# Designing a nanobody against a DUF4387 domain-containing protein

The target is a DUF4387 domain-containing protein from the Terrabacteria group.

Target sequence, possibly a single domain: MNTIEQTVKYIRSKNAGPFWLTIDAFCNSAEDTRKVADAFEREREFIAHTYKVKPEDILVFCLNDIQVAKVSFPRVPIEGSRDERDMHGGQQYVSLLDILC

Starting nanobody, numbered sequentially: QVQLVESGGGLVQAGGSLRLSCAASGSILRILSAGWYRQAPGKERELVAAISDYNRTAYADSVKGRFTISRDNAKNTVYLQMNSLKPEDTAVYYCNFVVLQIIGGGIDMIEYWGKGTPVTVSS

Predicted starting complex, target first:
Amino acid sequence: MNTIEQTVKYIRSKNAGPFWLTIDAFCNSAEDTRKVADAFEREREFIAHTYKVKPEDILVFCLNDIQVAKVSFPRVPIEGSRDERDMHGGQQYVSLLDILC
Amino acid sequence: QVQLVESGGGLVQAGGSLRLSCAASGSILRILSAGWYRQAPGKERELVAAISDYNRTAYADSVKGRFTISRDNAKNTVYLQMNSLKPEDTAVYYCNFVVLQIIGGGIDMIEYWGKGTPVTVSS
């Protein structure tokens, strides 16, 4: 068994508009893409606790054609212009790197 | 694939109003959020207003009380009513959609941007 960090080619997180955060895991094969997406589903409760969201609000995507597994969840909207898109969203994937696939 | 078409921009005197529209074309399973950002020359793009699929809204502090976001889900369209316009509202306004879409053999969450519509507020 490998960690997500050992399995993926590249992983990033970013805001999707002001209400969602998405974490993209770019994989080396469709098989690895499925393994990572399945790990996101298996670890739904862990992800929910880590990011302080309800487990049922987490969306998992398995995009075999482009070899990307995604997990997305709501973020607390930041009212005002100060923090509409920032680096905090860009580093949120770090908490997921040790998940076993 | 989704295309976004903005309309309603232009030149207006300070104190005036404009209504921006942004229509999304293409097959969309669900709109998770829709909204507007703006960028003035030499400045970073900033959120103006957005609305989610659970009816939460977000507004920049500089536009609260003057701008109102709304949507028409039947037309896949978001509107920005801009009242009491000021010269500092001058910018290119970009609509933004985050959607669920069926692509190939799966569902994806995809962010789309419009090409932008200029708004100029003269004093």
């Amino acid at each position: 068994m490998n960690t997500i960090e050992q399995t993926v080619k590249y992983i990033r997180s970013k805001n999707a508009g002001p209400f969602w955060l998405t974490i993209d895991a770019f994989c080396n094969s469709a098989e690895d893409t499925r393994k990572v997406a399945d790990a996101f589903e298996r670890e739904r409760e862990f992800i929910a606790h880590t990011y302080k969201v309800k487990p049922e609000d987490i969306l998992v995507f398995c995009l075999n054609d482009i070899q990307v597994a995604k997990v997305s969840f709501p973020r607390v909207p930041i009212e005002g212009s100060r923090d509409e898109r920032d680096m905090h969203g860009g580093q949120q994937y770090v908490s997921l790197l040790d998940i076993l696939c | 694939q989704v295309q976004l078409v903005e309309s309603g921009g232009g030149l207006v005197q300070a104190g005036g109003s404009l209504r921006l529209s942004c229509a999304a074309s293409g097959s969309i399973l669900r709109i998770l959020s829709a909204g507007w950002y703006r960028q003035a020359p030499g400045k970073e793009r900033e959120l103006v207003a957005a609305i989610s699929d659970y009816n939460r809204t977000a507004y920049a502090d500089s536009v609260k009380g003057r701008f109102t976001i709304s949507r028409d889900n039947a037309k896949n369209t978001v509107y920005l009513q801009m009242n009491s316009l000021k010269p500092e509202d001058t910018a290119v306004y970009y609509c933004n959609f985050v959607v669920l879409q069926i692509i190939g053999g799966g569902i994806d969450m995809i962010e789309y941007w419009g090409k932008g519509t200029p708004v100029t507020v003269s004093s």

All structures and outcomes here are computer predictions, and none is confirmed by experiment.

## Round 1: S to V at position 33, D to R at position 108

Q: Binder S33 in CDR1 rests against target F19, while D108 in CDR3 touches target L63 and forms a salt bridge with K70. Is this variant predicted to bind less well than the starting design, the current template?

A: Yes, far less well, and no reliable complex emerges. Arginine would repel target K70, and branched valine may crowd F19. Either could be responsible.

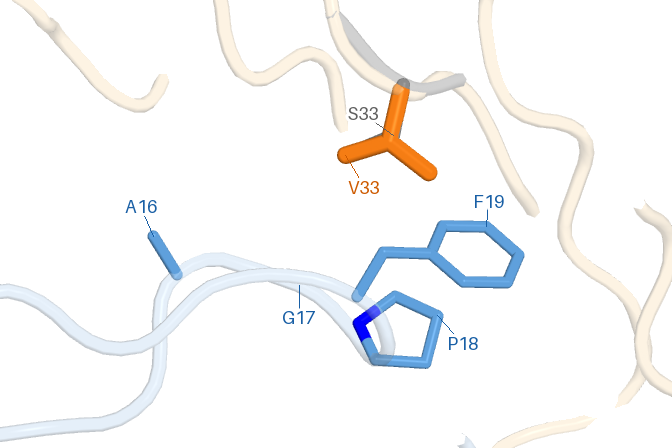
S to V at position 33 near target P18 and F19, overlaid on the template's pose, with the old side chain gray, the new orange and the target blue. In every panel, a dashed line is a polar contact in that particular model; the description keeps to bonds found in a majority of the models.

## Round 2: S to L at position 33, N to K at position 96

Q: Binder S33 meets target F19, and N96 in CDR3 grazes target G17. How does the variant's predicted binding stack up against the template?

A: Far behind it, with no dependable placement. Leucine may need more room than F19 leaves, or lysine may bring a charge that is hard to accommodate.

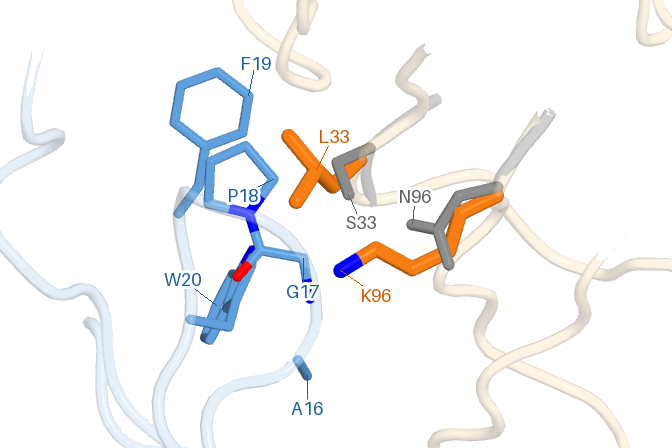
S to L at position 33 and N to K at position 96, overlaid on the template's pose near target G17 and F19.

## Round 3: T to I at position 57, M to L at position 109

Q: Binder T57 in CDR2 brushes target F19 and E79, while M109 in CDR3 lies against target W20, F61 and S72. I need predicted binding at least as good as the template's. Does this variant clear that bar?

A: Yes, it surpasses it and becomes the template. I57 makes no lasting contact. L109 keeps W20 and F61 and forms a backbone hydrogen bond to K70, while binder E111 gains target A16. Leucine, less flexible than methionine, may sit better on these aromatic strand residues, though either change could contribute.

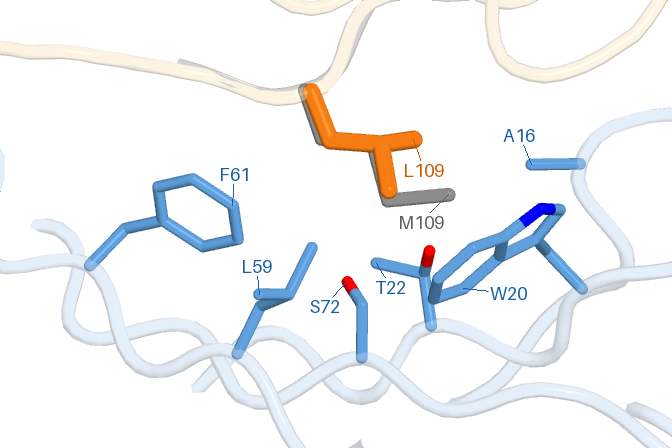
M to L at position 109, with target W20, F61 and S72.

## Round 4: S to F at position 33, G to N at position 104

Q: Binder S33 contacts target F19, and G104 in CDR3 only skims target D65. Is the variant expected to bind less well than the template?

A: Yes, much less well, and its position is uncertain. Another larger hydrophobic residue at 33 points to crowding, although losing glycine could also restrict CDR3.

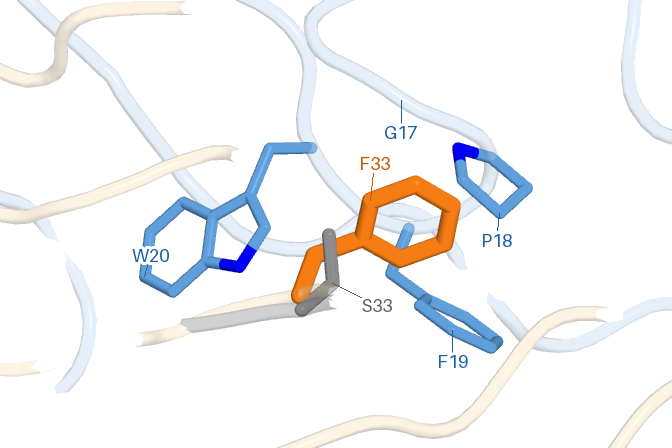
S to F at position 33, overlaid on the template's pose beside target F19 and W20.

## Round 5: S to N at position 52, I to S at position 107

Q: Binder S52 in CDR2 presses on target F19, and I107 in CDR3 on target F61. How does the variant compare with the template in modelled binding?

A: It comes out ahead, and both changes carry forward. N52 still meets F19, while S107 only brushes F61 and L63. The contacts do not explain the gain.

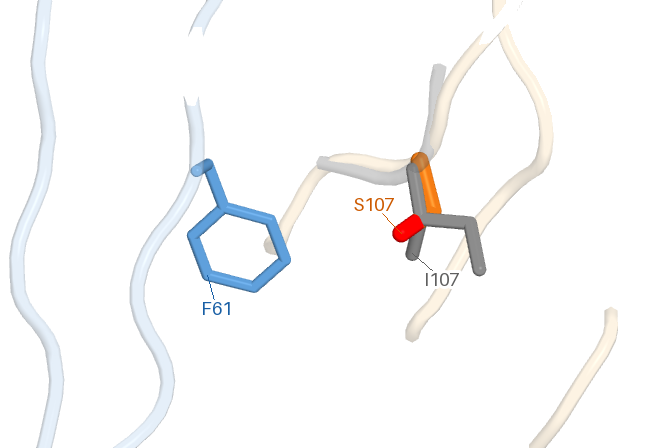
I to S at position 107, beside target F61.

## Round 6: A to T at position 50, S to G at position 107, D to P at position 108

Q: Binder A50 in CDR2 sits against target P18 and F19. Binder S107 skims target F61 and L63, and D108 touches L63 and pairs with K70. Does the variant at least equal the template's predicted binding?

A: No, it falls far short, without a credible complex. Proline cannot form the salt bridge, a glycine-proline pair may reshape CDR3, and threonine may crowd the target loop.

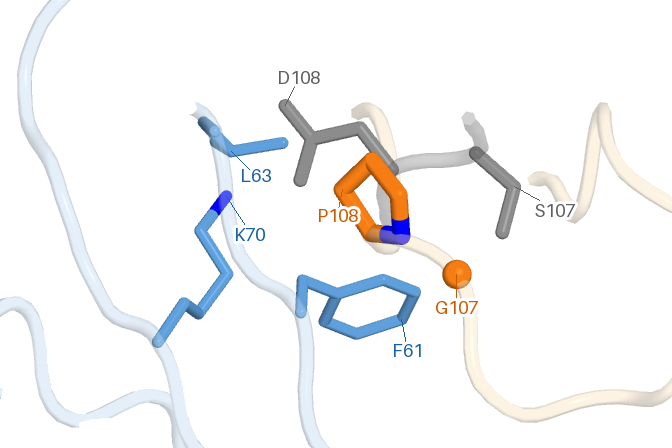
S to G at position 107 and D to P at position 108, overlaid on the template's pose near target F61, L63 and K70.

## Round 7: R to I at position 56, L to Q at position 109

Q: Binder R56 in CDR2 lies along target F19 and P77. Binder L109 covers target W20 and F61, its backbone bonded to K70. Is the variant predicted to bind less well than the template?

A: Yes, far less well. I56 hardly reaches F19 and loses P77. Q109 keeps F61 and K70 but trades W20 for hydrogen bonds to T22 and S72. These may not repay the cost of taking a polar amide out of water.

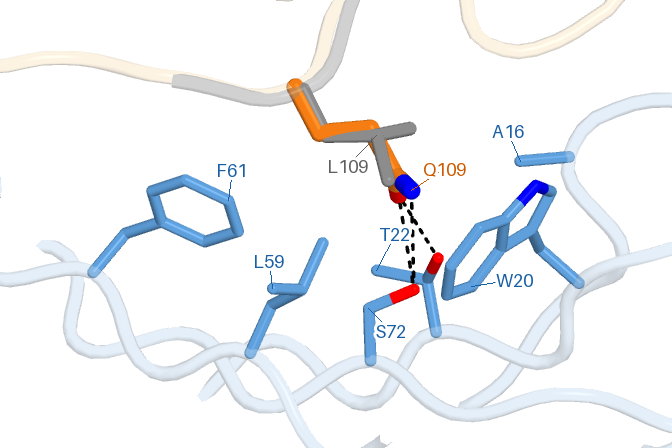
L to Q at position 109, with target W20, T22, F61 and S72.

## Round 8: N to F at position 52, A to Y at position 58, L to W at position 109

Q: Binder N52 and A58 in CDR2 both touch target F19, while L109 meets target W20, F61 and K70. How does predicted binding stack up against the template?

A: Far behind it, with no trustworthy arrangement. Three large rings probably overfill the interface, though none can be singled out.

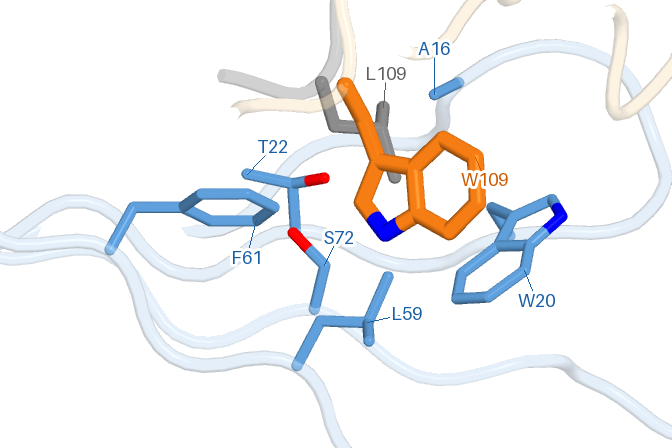
L to W at position 109, overlaid on the template's pose near target W20 and F61.

## Round 9: A to Y at position 50, R to K at position 56, L to P at position 109

Q: Binder A50 contacts target P18 and F19, R56 contacts F19 and P77, and L109 contacts W20, F61 and K70. I need to match the template's expected binding. Does this variant manage it?

A: No, it misses by a wide margin and has no reliable placement. Lysine preserves the charge, so likelier causes are tyrosine's bulk and proline's constrained backbone, which cannot donate a hydrogen bond.

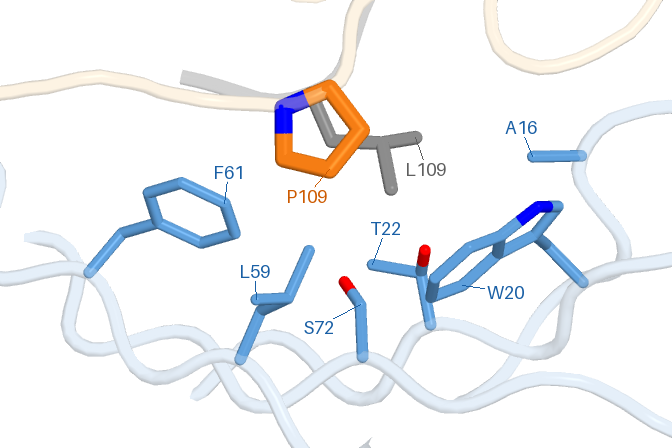
L to P at position 109, overlaid on the template's pose near target W20 and F61.

## Round 10: N to T at position 96, S to L at position 107

Q: Binder N96 grazes target G17, and S107 grazes target F61 and L63. Is modelled binding weaker than the template's?

A: Yes, weaker. T96 has no consistent contact, while L107 settles against F61. More hydrophobic contact at 107 may be of little use, or losing asparagine may outweigh it.

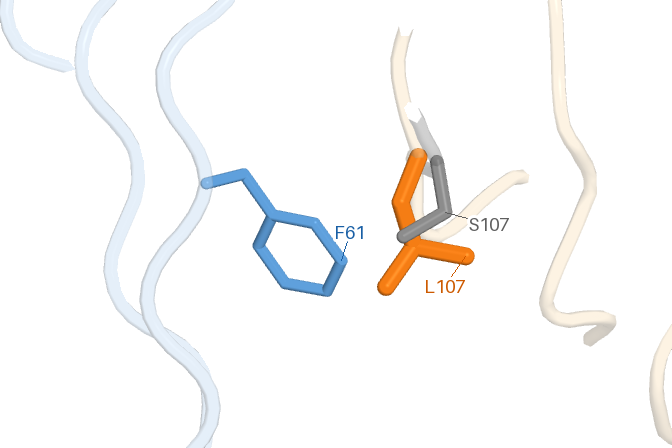
S to L at position 107, beside target F61.

## Round 11: A to L at position 58, L to V at position 100, Q to E at position 101

Q: Binder A58 touches target F19. In CDR3, L100 touches target F61, and Q101 has no stable contact. Where does the variant stand against the template on predicted binding?

A: Ahead of it, and all three changes join the template. L58 spans target P18, F19, P77 and E79. V100 keeps F61, E101 stays clear of the target, and binder L109 loses W20. Leucine bridging two target loops is a plausible source of the gain, but is not tested alone.

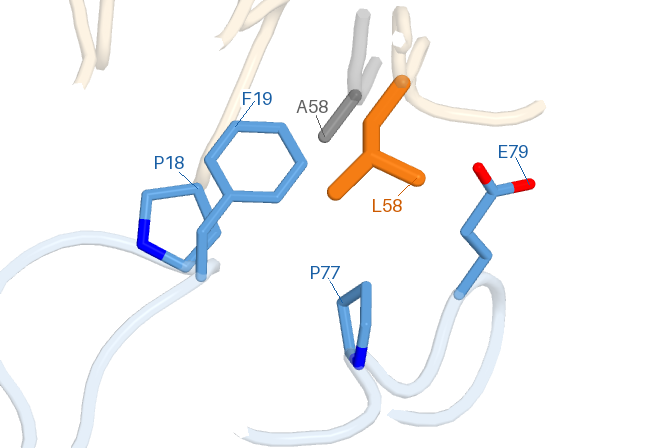
A to L at position 58, with target P18, F19, P77 and E79.

## Round 12: L to Y at position 32, V to L at position 98, E to W at position 111

Q: Binder L32 in CDR1 rests on target W20. In CDR3, V98 and E111 touch target A16, and E111 hydrogen-bonds to the G17 backbone. Does the variant reach the template's level of predicted binding?

A: No, it falls far short. Y32 adds target L59, L98 adds W20, and W111 lies on A16 and G17 without the hydrogen bond. Binder L58 loses P77 and E79, suggesting that the added bulk shifts the nanobody.

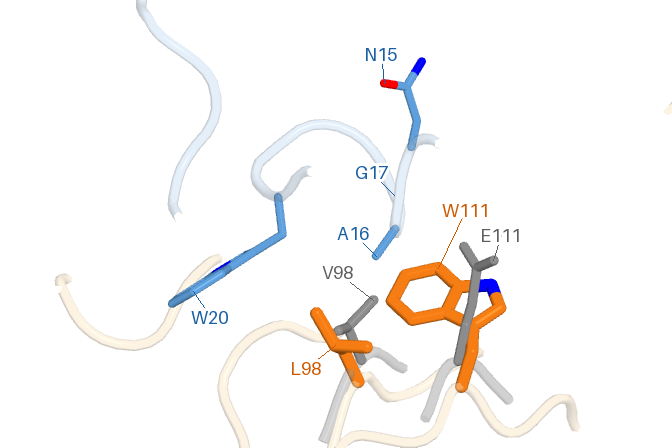
V to L at position 98 and E to W at position 111, with target A16, G17 and W20.

## Round 13: L to A at position 32, I to T at position 103

Q: Binder L32 contacts target W20, and I103 in CDR3 brushes target L63. Is the variant expected to bind less well than the template?

A: Yes, less well. A32 still touches W20, but T103 loses steady contact. Binder Y54 gains packing and a hydrogen bond with target D57, L109 regains W20, and L58 loses E79. Alanine may cover too little of the tryptophan ring.

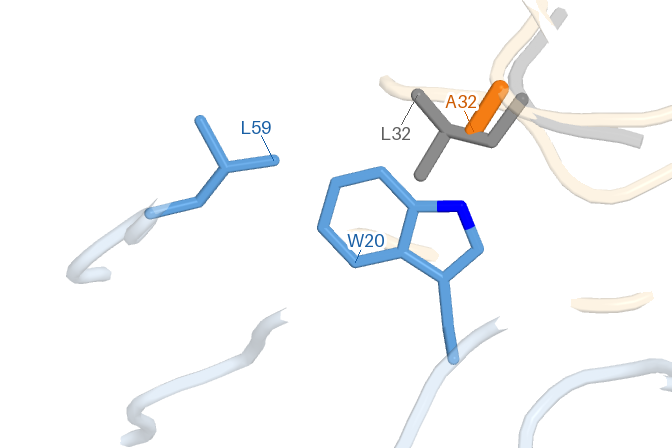
L to A at position 32, with target W20 and L59.

## Round 14: N to R at position 96, S to F at position 107

Q: Binder N96 skims target G17, and S107 now rests on target F61. How does computed binding compare with the template's?

A: It lags behind. Both new residues keep those contacts, and binder L32 gains target L59. However, framework L47 loses target P18, and E111 loses its hydrogen bond to G17. The larger side chains may unsettle the hold on that loop.

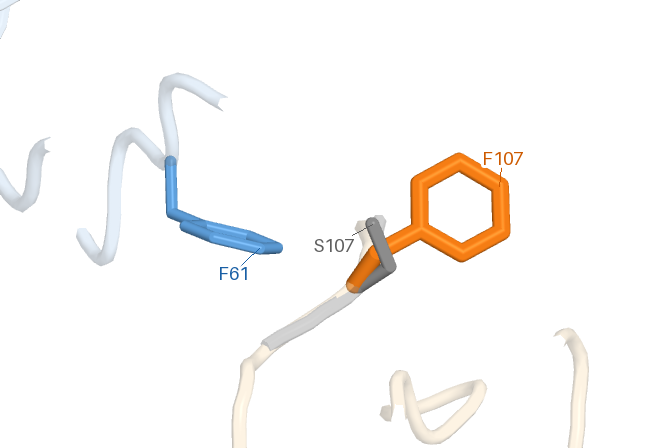
S to F at position 107, beside target F61.

## Round 15: S to D at position 33, I to T at position 51, Y to V at position 59

Q: Binder S33 meets target F19, while I51 and Y59 in CDR2 graze target F19 and E79 respectively. I need predicted binding no weaker than the template's. Does this variant qualify?

A: No, it falls short. D33 keeps F19 and hydrogen-bonds to W20, T51 and V59 retain their light contacts, and binder L47 loses P18. Position 33 seems to accommodate aspartate more readily than hydrophobic residues, but burying its charge may be costly. The CDR2 changes could also contribute.

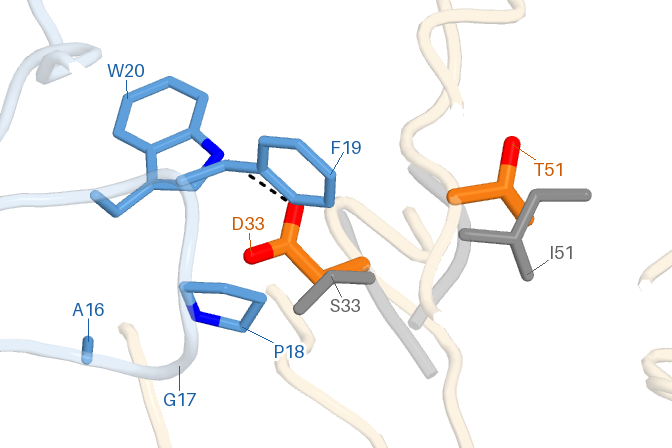
S to D at position 33 and I to T at position 51, with target P18, F19 and W20.

## Round 16: R to I at position 56, G to R at position 105

Q: Binder R56 lies against target F19 and P77, and G105 in CDR3 has no regular contact. Is the variant predicted to bind less well than the template?

A: No, about as well, and the template stays. I56 keeps F19 but not P77, R105 finds no steady partner, and binder L58 loses E79. Arginine at 56 seems dispensable, which casts suspicion on Q109 in round 7, although that template differs.

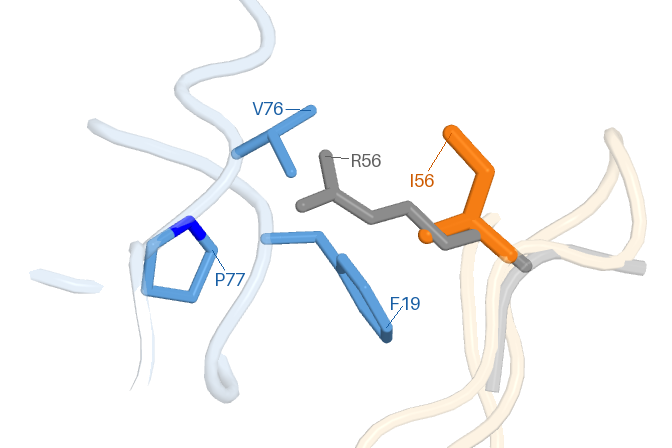
R to I at position 56, with target F19 and P77.

## Round 17: N to Y at position 52, L to A at position 58

Q: Binder N52 touches target F19, and L58 spans P18, F19, P77 and E79. How does expected binding stack up against the template?

A: Far behind it, with no convincing complex. Earlier templates dock with A58, so tyrosine crowding F19 is the stronger suspect, echoing F52 in round 8.

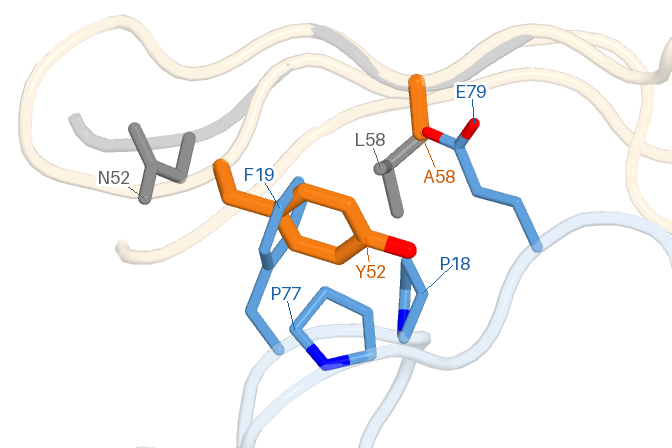
N to Y at position 52 and L to A at position 58, overlaid on the template's pose near target P18, F19, P77 and E79.

## Round 18: L to V at position 58, E to V at position 111

Q: Binder L58 bridges target P18, F19, P77 and E79, while E111 touches A16 and hydrogen-bonds to G17. Is the variant at least as good as the template in predicted binding?

A: Yes, it roughly matches it, and the template is retained. V58 preserves leucine's contacts, and V111 keeps A16 without the hydrogen bond, which therefore appears optional.

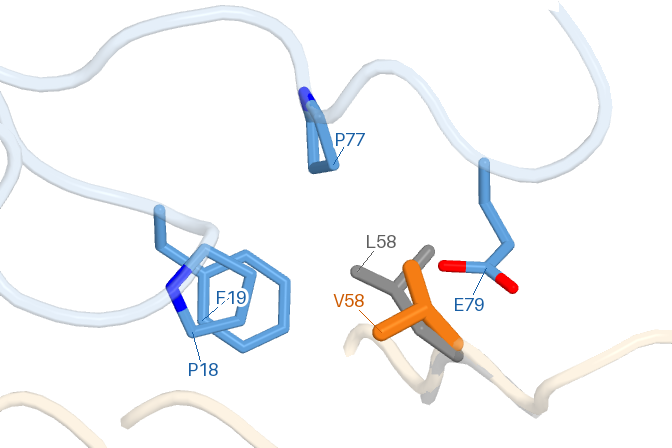
L to V at position 58, with target P18, F19, P77 and E79.

## The resulting design

The best design is the round 11 variant, which also carries the changes from rounds 3 and 5. It is predicted to bind far better than the starting nanobody, with a confidently modelled interface.

Final sequence: QVQLVESGGGLVQAGGSLRLSCAASGSILRILSAGWYRQAPGKERELVAAINDYNRILYADSVKGRFTISRDNAKNTVYLQMNSLKPEDTAVYYCNFVVVEIIGGGSDLIEYWGKGTPVTVSS

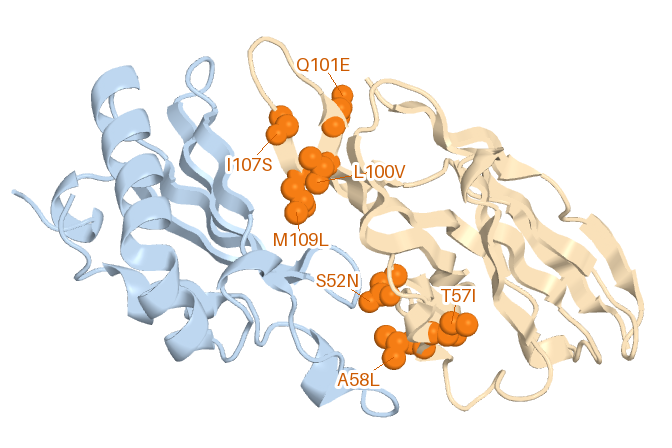
The final complex, with the target pale blue, the binder pale orange and the changed side chains as orange spheres.

## What this target wants from a binder

Around target P18 and F19, the predictions favor compact side chains at binder positions 33, 50 and 52 (serine, alanine and asparagine), flanked by L47 and R56. Leucine or valine at 58 extends this patch to target P77 and E79.

On the target's strands, they favor moderate aliphatic residues: binder L32 on W20, V98 on A16, and V100 and L109 on F61, with a small serine at 107. Binder D108 pairs with target K70, and L109 adds a backbone hydrogen bond there. Positions 56 and 111 appear more forgiving. Framework E44 lies near target D86, a possible repulsion left untested.

The predictions argue against larger hydrophobic residues at 33, aromatic rings at 50 or 52, replacing N96 or D108, and glutamine, proline or tryptophan at 109. Because changes always come in groups, these preferences remain inferences. Overall, a close fit around target F19 and F61 appears to matter more than extra bulk or additional hydrogen bonds.